User: How does this 69-residue minibinder sit on its target, the chemotaxis protein CheW from Paenibacillaceae?

Target sequence: MLLEQTQFIEFQIDQERYAFYIEDVQEIIKIQVLKQFPHAIPYVKGVINLRGQIVPVVSLRGLFHYREVEPTKDTRIIFVNHNNSIIGVIVDEVQRVASFSTIQPPPEKVGDMKGSTFVGIGVAEDGLVAIIRIGQIL

Starting design: DLLEKMKEFVEGLKSSDNSILRIFARSLERQIEKGEEAALEFAEYFAEILKESEDEEVRRLLEYYYENR

Folding the sequences together gives this model.
């Protein structure tokens, strides 16, 4: 009998490790050309029609105040649930489905991760992974 | 007085459960700060993008927009 563990989608931004709860992730696709609109909020990069839903796509590098970079073949859009609708988030690469043996509570005053909730720290053999949920970014 | 009506409209959309409508609201708000012409051009452009949506709240917004533009 296999024990089920909480699973996560692990990804990277500027070589820093992050994760979403797997149940928050709807799908993951390669970066594509987005329909752009002028005068957008800085971290919004455009929209995409995902099977009849017009979904905004945001740059997590922009949201987390990293320097923007050009997409590579590893660049992905992770579509996550956000307030009963879907938002796409651009990440540098998606690593794996992960489980963590230990999840530490977040530090009381977490560094500014505007628009996301720092849920906890996943402890893996090779380092720490910031577990986040995208919340009030829009 | 069109700008004031647009500002009220925007405030109503900021609480929508639909993320595309919230982003529309915030983006339109920024265009309103530039003036009526910028706001109208943006609204028409974004409405054209939204026409592909099958979401009922978005479709009702489009109906309202085209009835009142």
């Amino acid at each position: 009998m296999l024990l089920e563990q909480t699973q996560f989608i692990e990804f990277q931004i500027d070589q820093e490790r992050y994760a979403f709860y797997i149940e928050d992730v709807q799908e993951i696709i390669k970066i594509q050309v987005l329909k752009q609109f002028p005068h957008a909020i800085p971290y919004v990069k455009g929209v995409i029609n995902l099977r009849g839903q017009i979904v905004p796509v945001v740059s997590l590098r922009g949201l987390f105040h990293y320097r923007e970079v050009e997409p590579t073949k590893d660049t992905r859009i992770i579509f996550v649930n956000h307030n009963n609708s879907i938002i796409g988030v651009i990440v540098d690469e998606v690593q794996r489905v992960a489980s963590f043996s230990t999840i530490q509570p977040p530090p009381e005053k977490v560094g500014d991760m505007k628009g996301s909730t720092f849920v906890g720290i996943g402890v893996a053999e090779d380092g720490l992974v910031a577990i986040i949920r995208i919340g009030q970014i829009l | 007085d069109l700008l004031e009506k647009m500002k009220e409209f925007v405030e109503g959309l900021k609480s929508s459960d639909n993320s595309i409508l919230r982003i529309f609201a915030r983006s339109l708000e920024r265009q309103i700060e530039k003036g009526e012409e910028a706001a109208l051009e943006f609204a028409e452009y974004f409405a054209e993008i939204l026409k592909e949506s099958e979401d009922e709240e978005v479709r009702r917004l489009l109906e309202y927009y085209y009835e009142n533009r």

Model: The structures and binding outcomes here are all computed, not measured. Binder helix 2 lays I20 and I23 on a hydrophobic patch around target P56, then runs past target H39 and I41. Helix 3 gathers F42, Y45 and F46 around target F37. Farther along, binder E52 hydrogen-bonds to target N49, and E54 pairs backbones with target G52. This is the working design until a variant improves on it.

User: Would D17→G + Q31→H + K34→R + I49→W engage the target better?

Model: No, predicted binding is far worse. Binder Q31 and K34 originally meet target H39, while I49 rests on target K35. Tryptophan may be too bulky there, but the variant has no reliable placement, so the cause stays open.

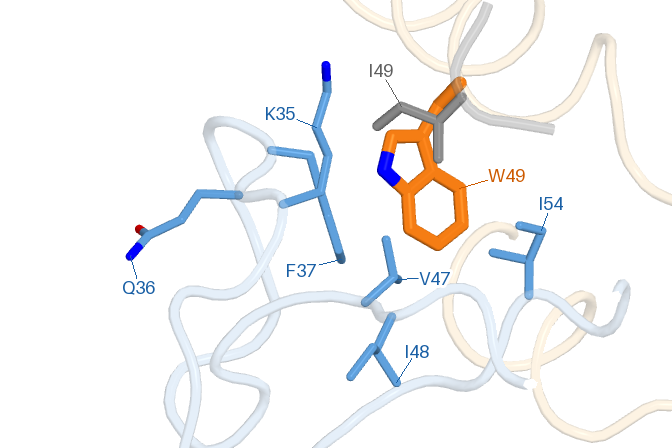
I49→W overlaid on the earlier pose near target K35, F37 and I54, with the old side chain gray, the new one orange and target residues blue. Each close-up shows one of several predicted models, with close polar atoms joined by dashes; the discussion ignores those that don't recur across predictions.

User: Does S19→D + R26→P + F46→G + E52→T do anything to binding?

Model: Yes, it greatly weakens predicted binding, leaving no dependable pose. The original residues contact target P56, I41, F37 and N49, respectively. Aspartate brings charge to a hydrophobic patch, and proline and glycine both tend to destabilize helices, so several explanations are plausible.

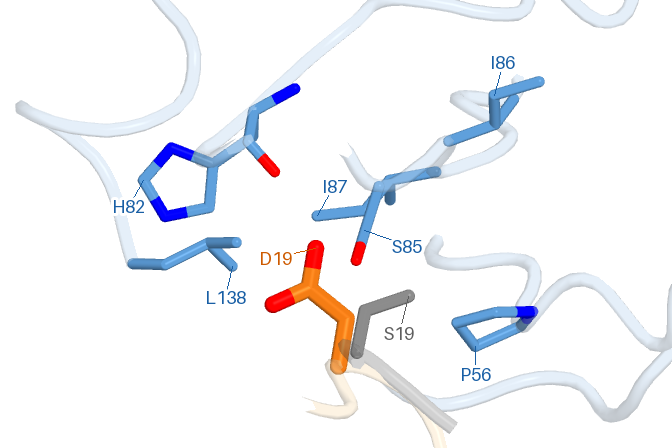
S19→D beside target P56, I86 and I87.

User: True or false: M6→Q + S27→E changes binding very little.

Model: False; predicted binding deteriorates. Binder S27 only grazes the target, whereas E27 packs against target H39 and hydrogen-bonds to the A40 backbone. However, binder S19 loses target I87, and F42 loses target F37. Binder position 6 makes no lasting contact either way, so any harm from it would be indirect.

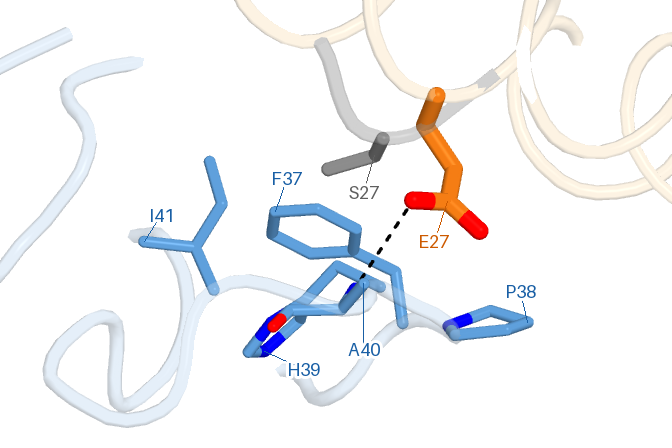
S27→E beside target H39, A40 and I41.

User: Does D17→G + I23→D + F46→Y + E54→L weaken or strengthen the grip?

Model: It sharply weakens the predicted grip, and the complex becomes uncertain. Binder I23 normally nestles among target F37, V44, P56 and L138. Burying aspartate there is probably costly, though the other mutations may contribute.

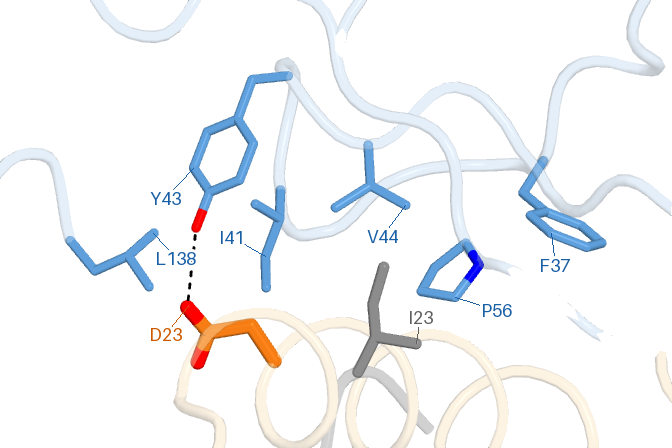
I23→D among target F37, V44, P56 and L138.

User: Predict the effect of F42→W + F46→M on complex formation.

Model: Complex formation is predicted to be disfavored. Both binder positions still touch target F37, and W42 also reaches target P38, but binder Y45 loses F37. The original phenylalanines may fit around that ring better.

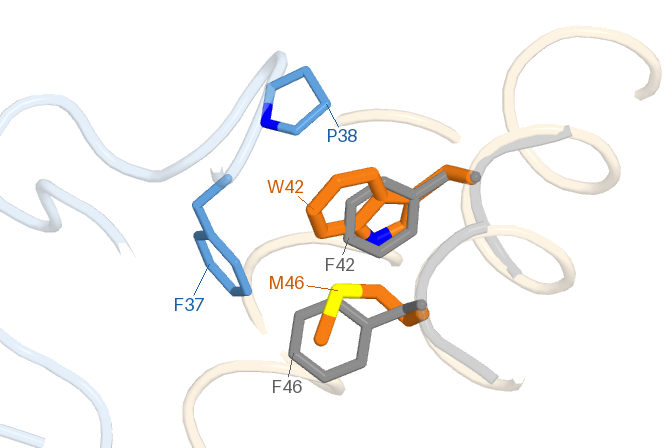
F42→W + F46→M beside target F37 and P38.

User: Would I23→M + S27→W + Q31→N + F46→L be preferred over the working design?

Model: No, the working design is predicted to bind far better, and no trustworthy pose emerges. The small binder S27 lies close to target F37 and I41, so tryptophan could crowd them, but its effect is not isolated.

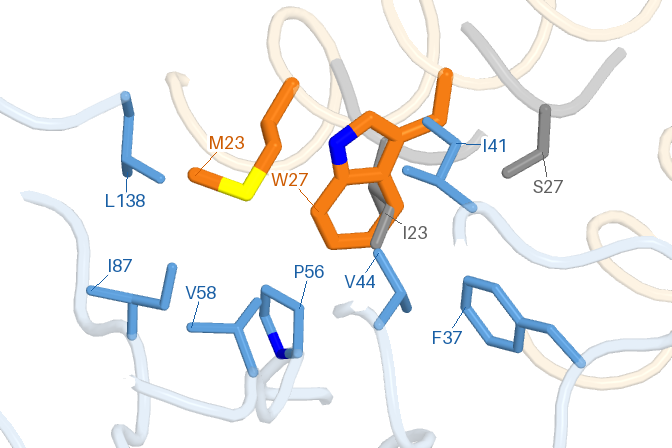
S27→W + I23→M near target F37, I41 and P56.

User: Does D17→N + R30→L affect binding at all?

Model: Not really, it is predicted to be neutral. Binder residue 17 still just brushes target N84 and S85, while residue 30 trades target I41 for A40, apparently an even exchange.

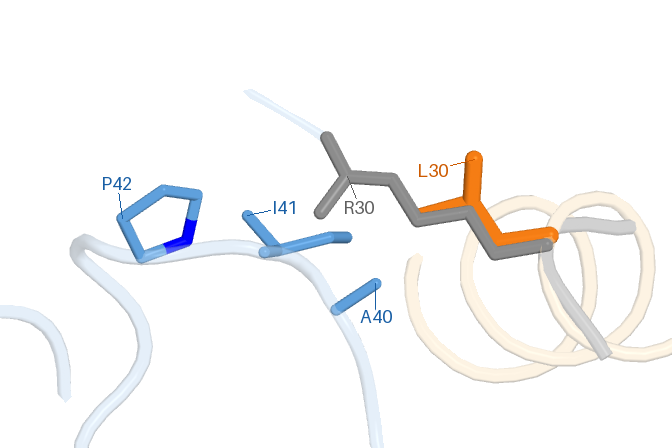
R30→L beside target A40 and I41.

User: True or false: F46→Y + S53→E makes little difference.

Model: False; predicted binding falls steeply, with no convincing placement. Tyrosine adds a hydroxyl where binder F46 meets target F37, and glutamate adds bulk and charge where binder S53 skims target G52 and I54. Either could be responsible.

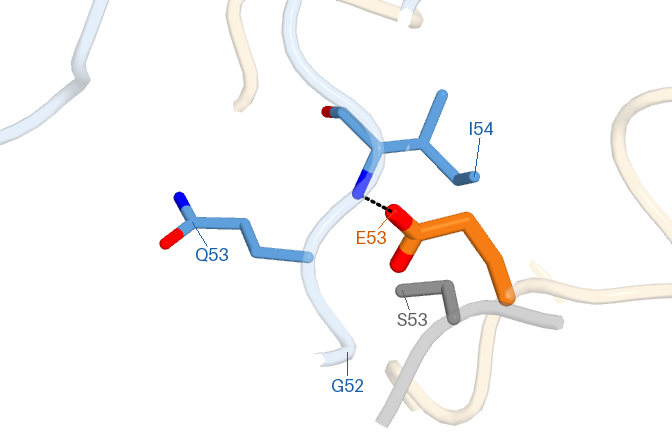
S53→E near target G52, Q53 and I54.

User: Is the grip stronger or weaker with R30→S + I49→V?

Model: It is predicted to be weaker. Shortening binder residue 30 gives up target I41. Binder V49 keeps target K35 and, along with binder I20, gains target F37, but binder F42 loses that ring. The new packing apparently fails to compensate.

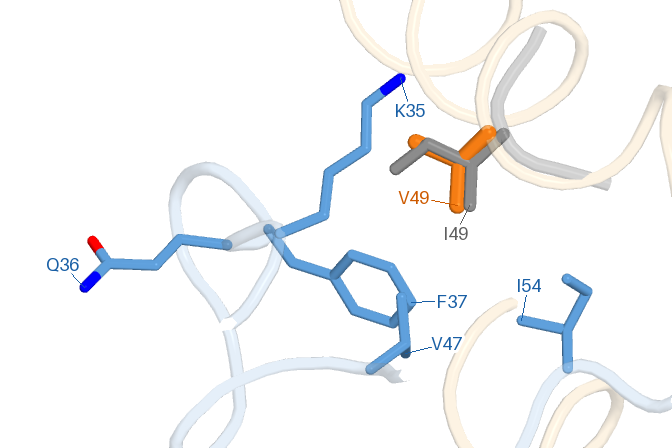
I49→V beside target K35 and F37.

User: What should I23→M + K34→M do to complex formation?

Model: It is predicted to leave it about the same. Binder M23 keeps isoleucine's hydrophobic partners and adds target V47, while M34 gives up the hydrogen bond to target H39. Either both matter little or they cancel.

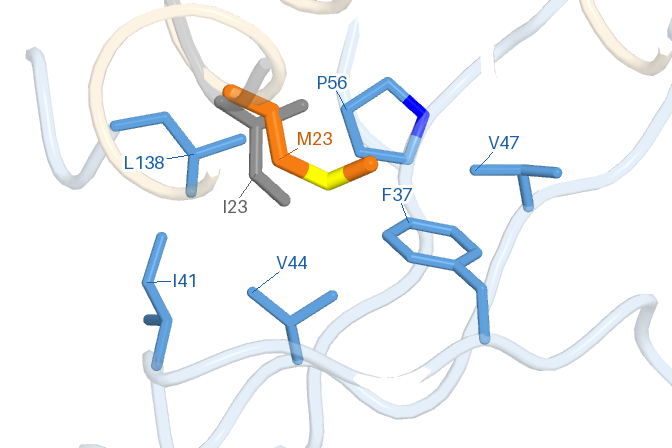
I23→M among target F37, V44, V47 and P56.

User: Would I23→V + R26→M + S27→E + R30→V be favored for engaging the target?

Model: Yes, it is predicted to bind better and becomes the working design. Binder E27 packs against target F37, H39 and I41 and hydrogen-bonds to the A40 and I41 backbone, whose amides suit a carboxylate. Binder V23 retains only target P56, M26 keeps target I41, and V30 shifts to target A40. Since S27→E also appears in a weaker design, its value may depend on these neighbors.

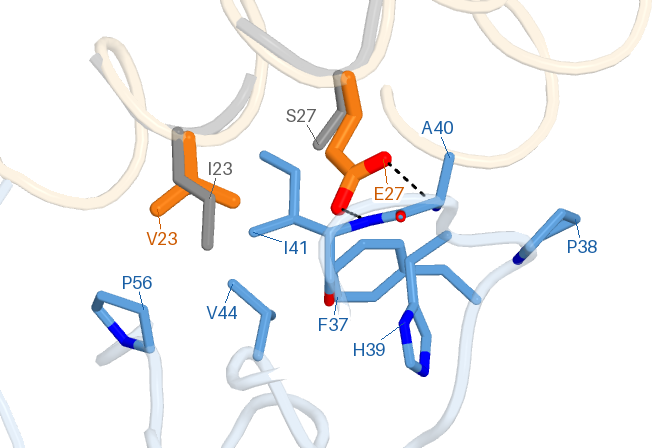
S27→E + I23→V near target F37, A40, I41 and P56.

User: Does I20→H + E27→R alter binding?

Model: Yes, predicted binding is much weaker, and the pose is unresolved. Histidine puts polarity where binder I20 meets target V47, I54 and P56. Arginine cannot accept backbone hydrogen bonds as glutamate's side chain can. Both are plausible costs.

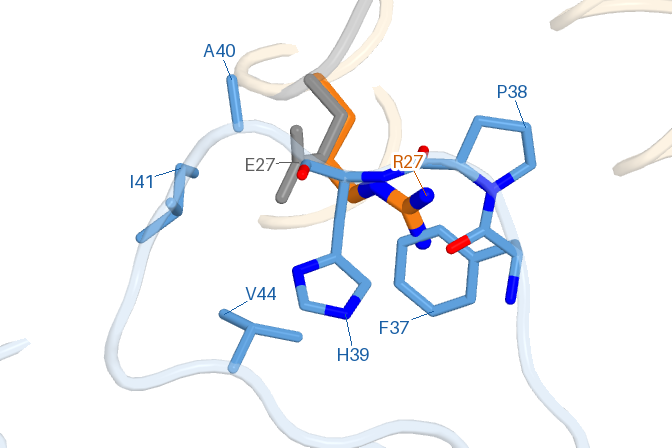
E27→R overlaid on the earlier pose near target H39, A40 and I41.

User: True or false: I20→V + L50→M hardly changes binding.

Model: False; it is predicted to worsen. Binder V20 keeps target I54 and P56 but no longer reaches V47, while M50 makes fuller contact with target I54. Valine may underfill the patch, although methionine could also be at fault.

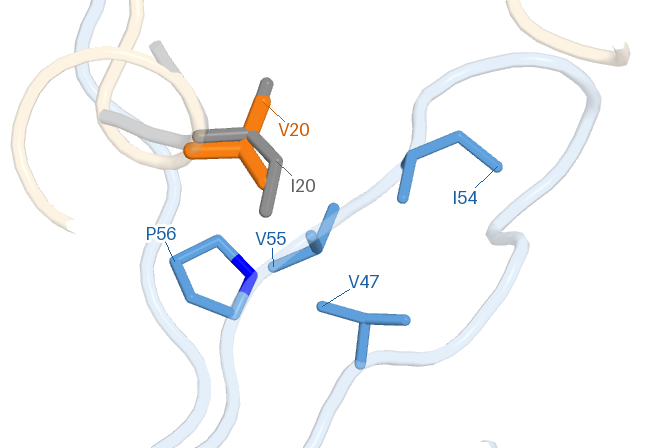
I20→V beside target V47, I54 and P56.

User: Does D17→N + Q31→F loosen or tighten the grip?

Model: It tightens the predicted grip, and both mutations join the working design. Binder Q31 has no stable contact by this stage, whereas F31 lies across target P38, H39 and A40, a good surface for an aromatic ring. Binder N17 remains peripheral, so phenylalanine is the likelier contributor. The gain comes despite binder I20 losing target V47 and Y45 losing its bond to the target Q36 backbone.

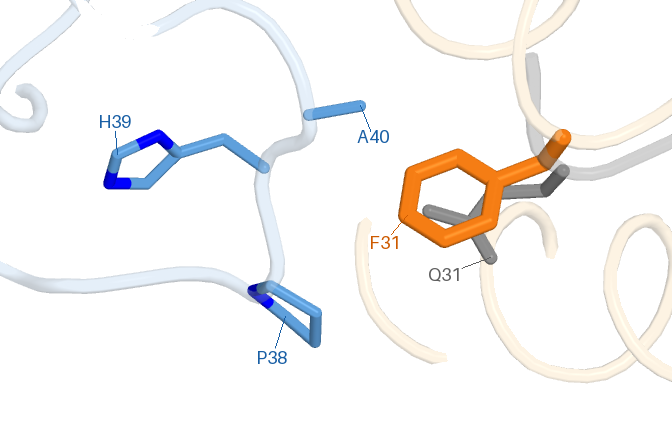
Q31→F beside target P38, H39 and A40.

User: Predict how S53→F + D55→V affects complex formation.

Model: It is predicted to be strongly disfavored. Binder F53 gains packing on target G52 and I54, while V55 makes no lasting contact. Binder E52 loses its hydrogen bond to target N49, and E54 its backbone pairing with target G52. The hydrophobic replacements may distort this loop, outweighing new contacts from binder R22 and V30.

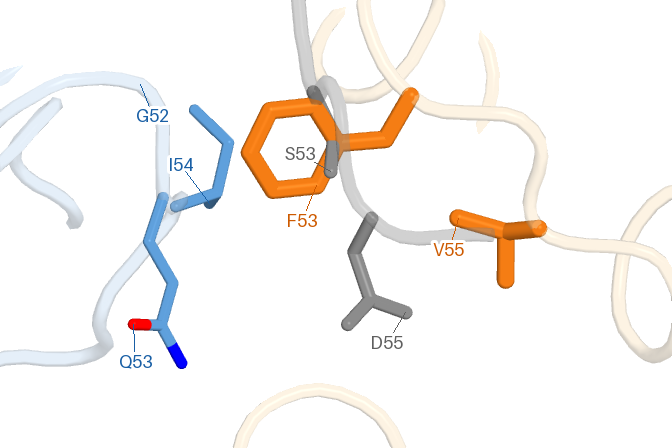
S53→F + D55→V near target G52, Q53 and I54.

User: Would Y45→M + D55→N be preferred over the working design?

Model: Yes, predicted binding improves, and both are carried forward. Binder N55 hydrogen-bonds to target Q53, which aspartate only grazes; amides pair readily because each can donate and accept. Binder M45 keeps target P38 but releases F37. Binder L50 settles against target I54, and R22 swaps its bond to target S85 for the L138 backbone. Neither mutation can be credited alone.

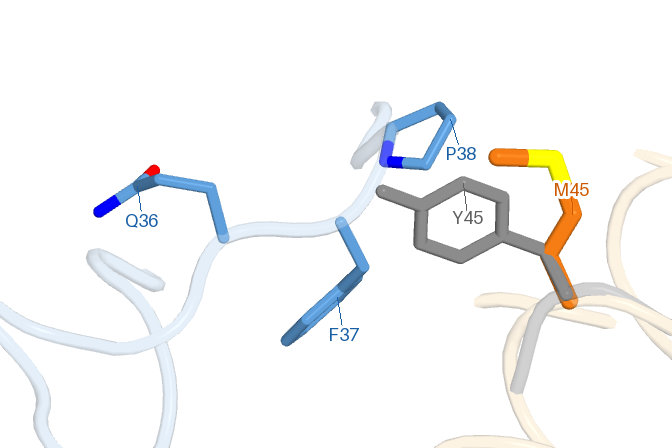
Y45→M beside target Q36, F37 and P38.

User: Does S15→A + K51→E do anything to binding?

Model: Not really, the prediction is essentially unchanged. Neither binder position holds a contact with the target before or after, so the working design stays.

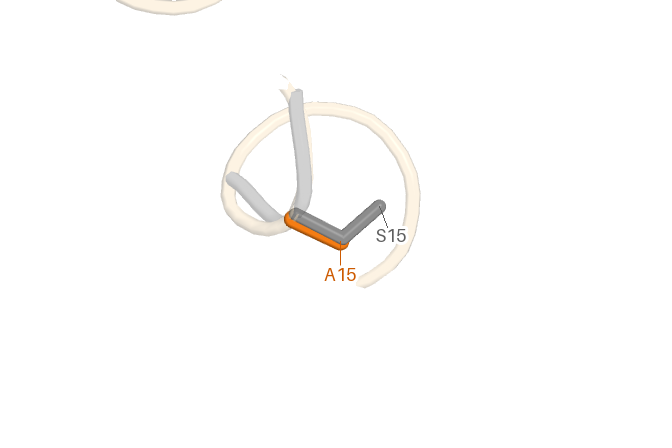
S15→A, with no target residue close enough to draw.

User: Which design is best overall?

Model: The one carrying D17→N + I23→V + R26→M + S27→E + R30→V + Q31→F + Y45→M + D55→N. It is predicted to bind far better than the start, with a confidently modelled interface.

Final design: DLLEKMKEFVEGLKSSNNSILRVFAMELEVFIEKGEEAALEFAEMFAEILKESENEEVRRLLEYYYENR

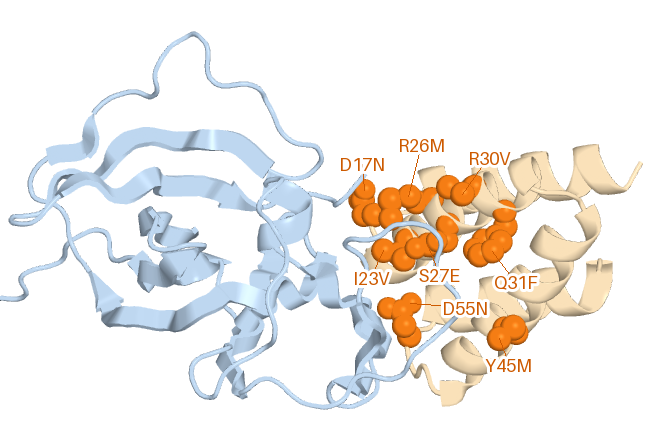
The whole final complex, with the target pale blue, the binder pale orange and side chains that differ from the start as orange spheres.

User: What does this target want from a binder?

Model: The predictions favor hydrophobic cover with well-placed hydrogen bonds, though mutations come in groups, so individual preferences are inferences.

Target I54 and P56 suit aliphatic side chains: binder I20, V23 and L50, with a small S19 alongside bonding to the target I86 backbone. Target F37 suits binder F42, F46 and I49. The target loop from P38 to I41 favors binder E27 against its backbone, surrounded by nonpolar M26, V30, F31 and M45.

Polar groups secure the edges. Binder E52 engages target K35 and N49, the E54 backbone pairs with target G52, N55 meets target Q53, and R22 reaches target Q136 and L138.

The predictions argue against polar or charged residues at binder 20 and 23, aspartate at 19, tryptophan or arginine at 27, and helix breakers. Every design replacing binder F46 or enlarging S53 fares worse, so both are best kept, and extra packing is best avoided where it costs the loop's hydrogen bonds.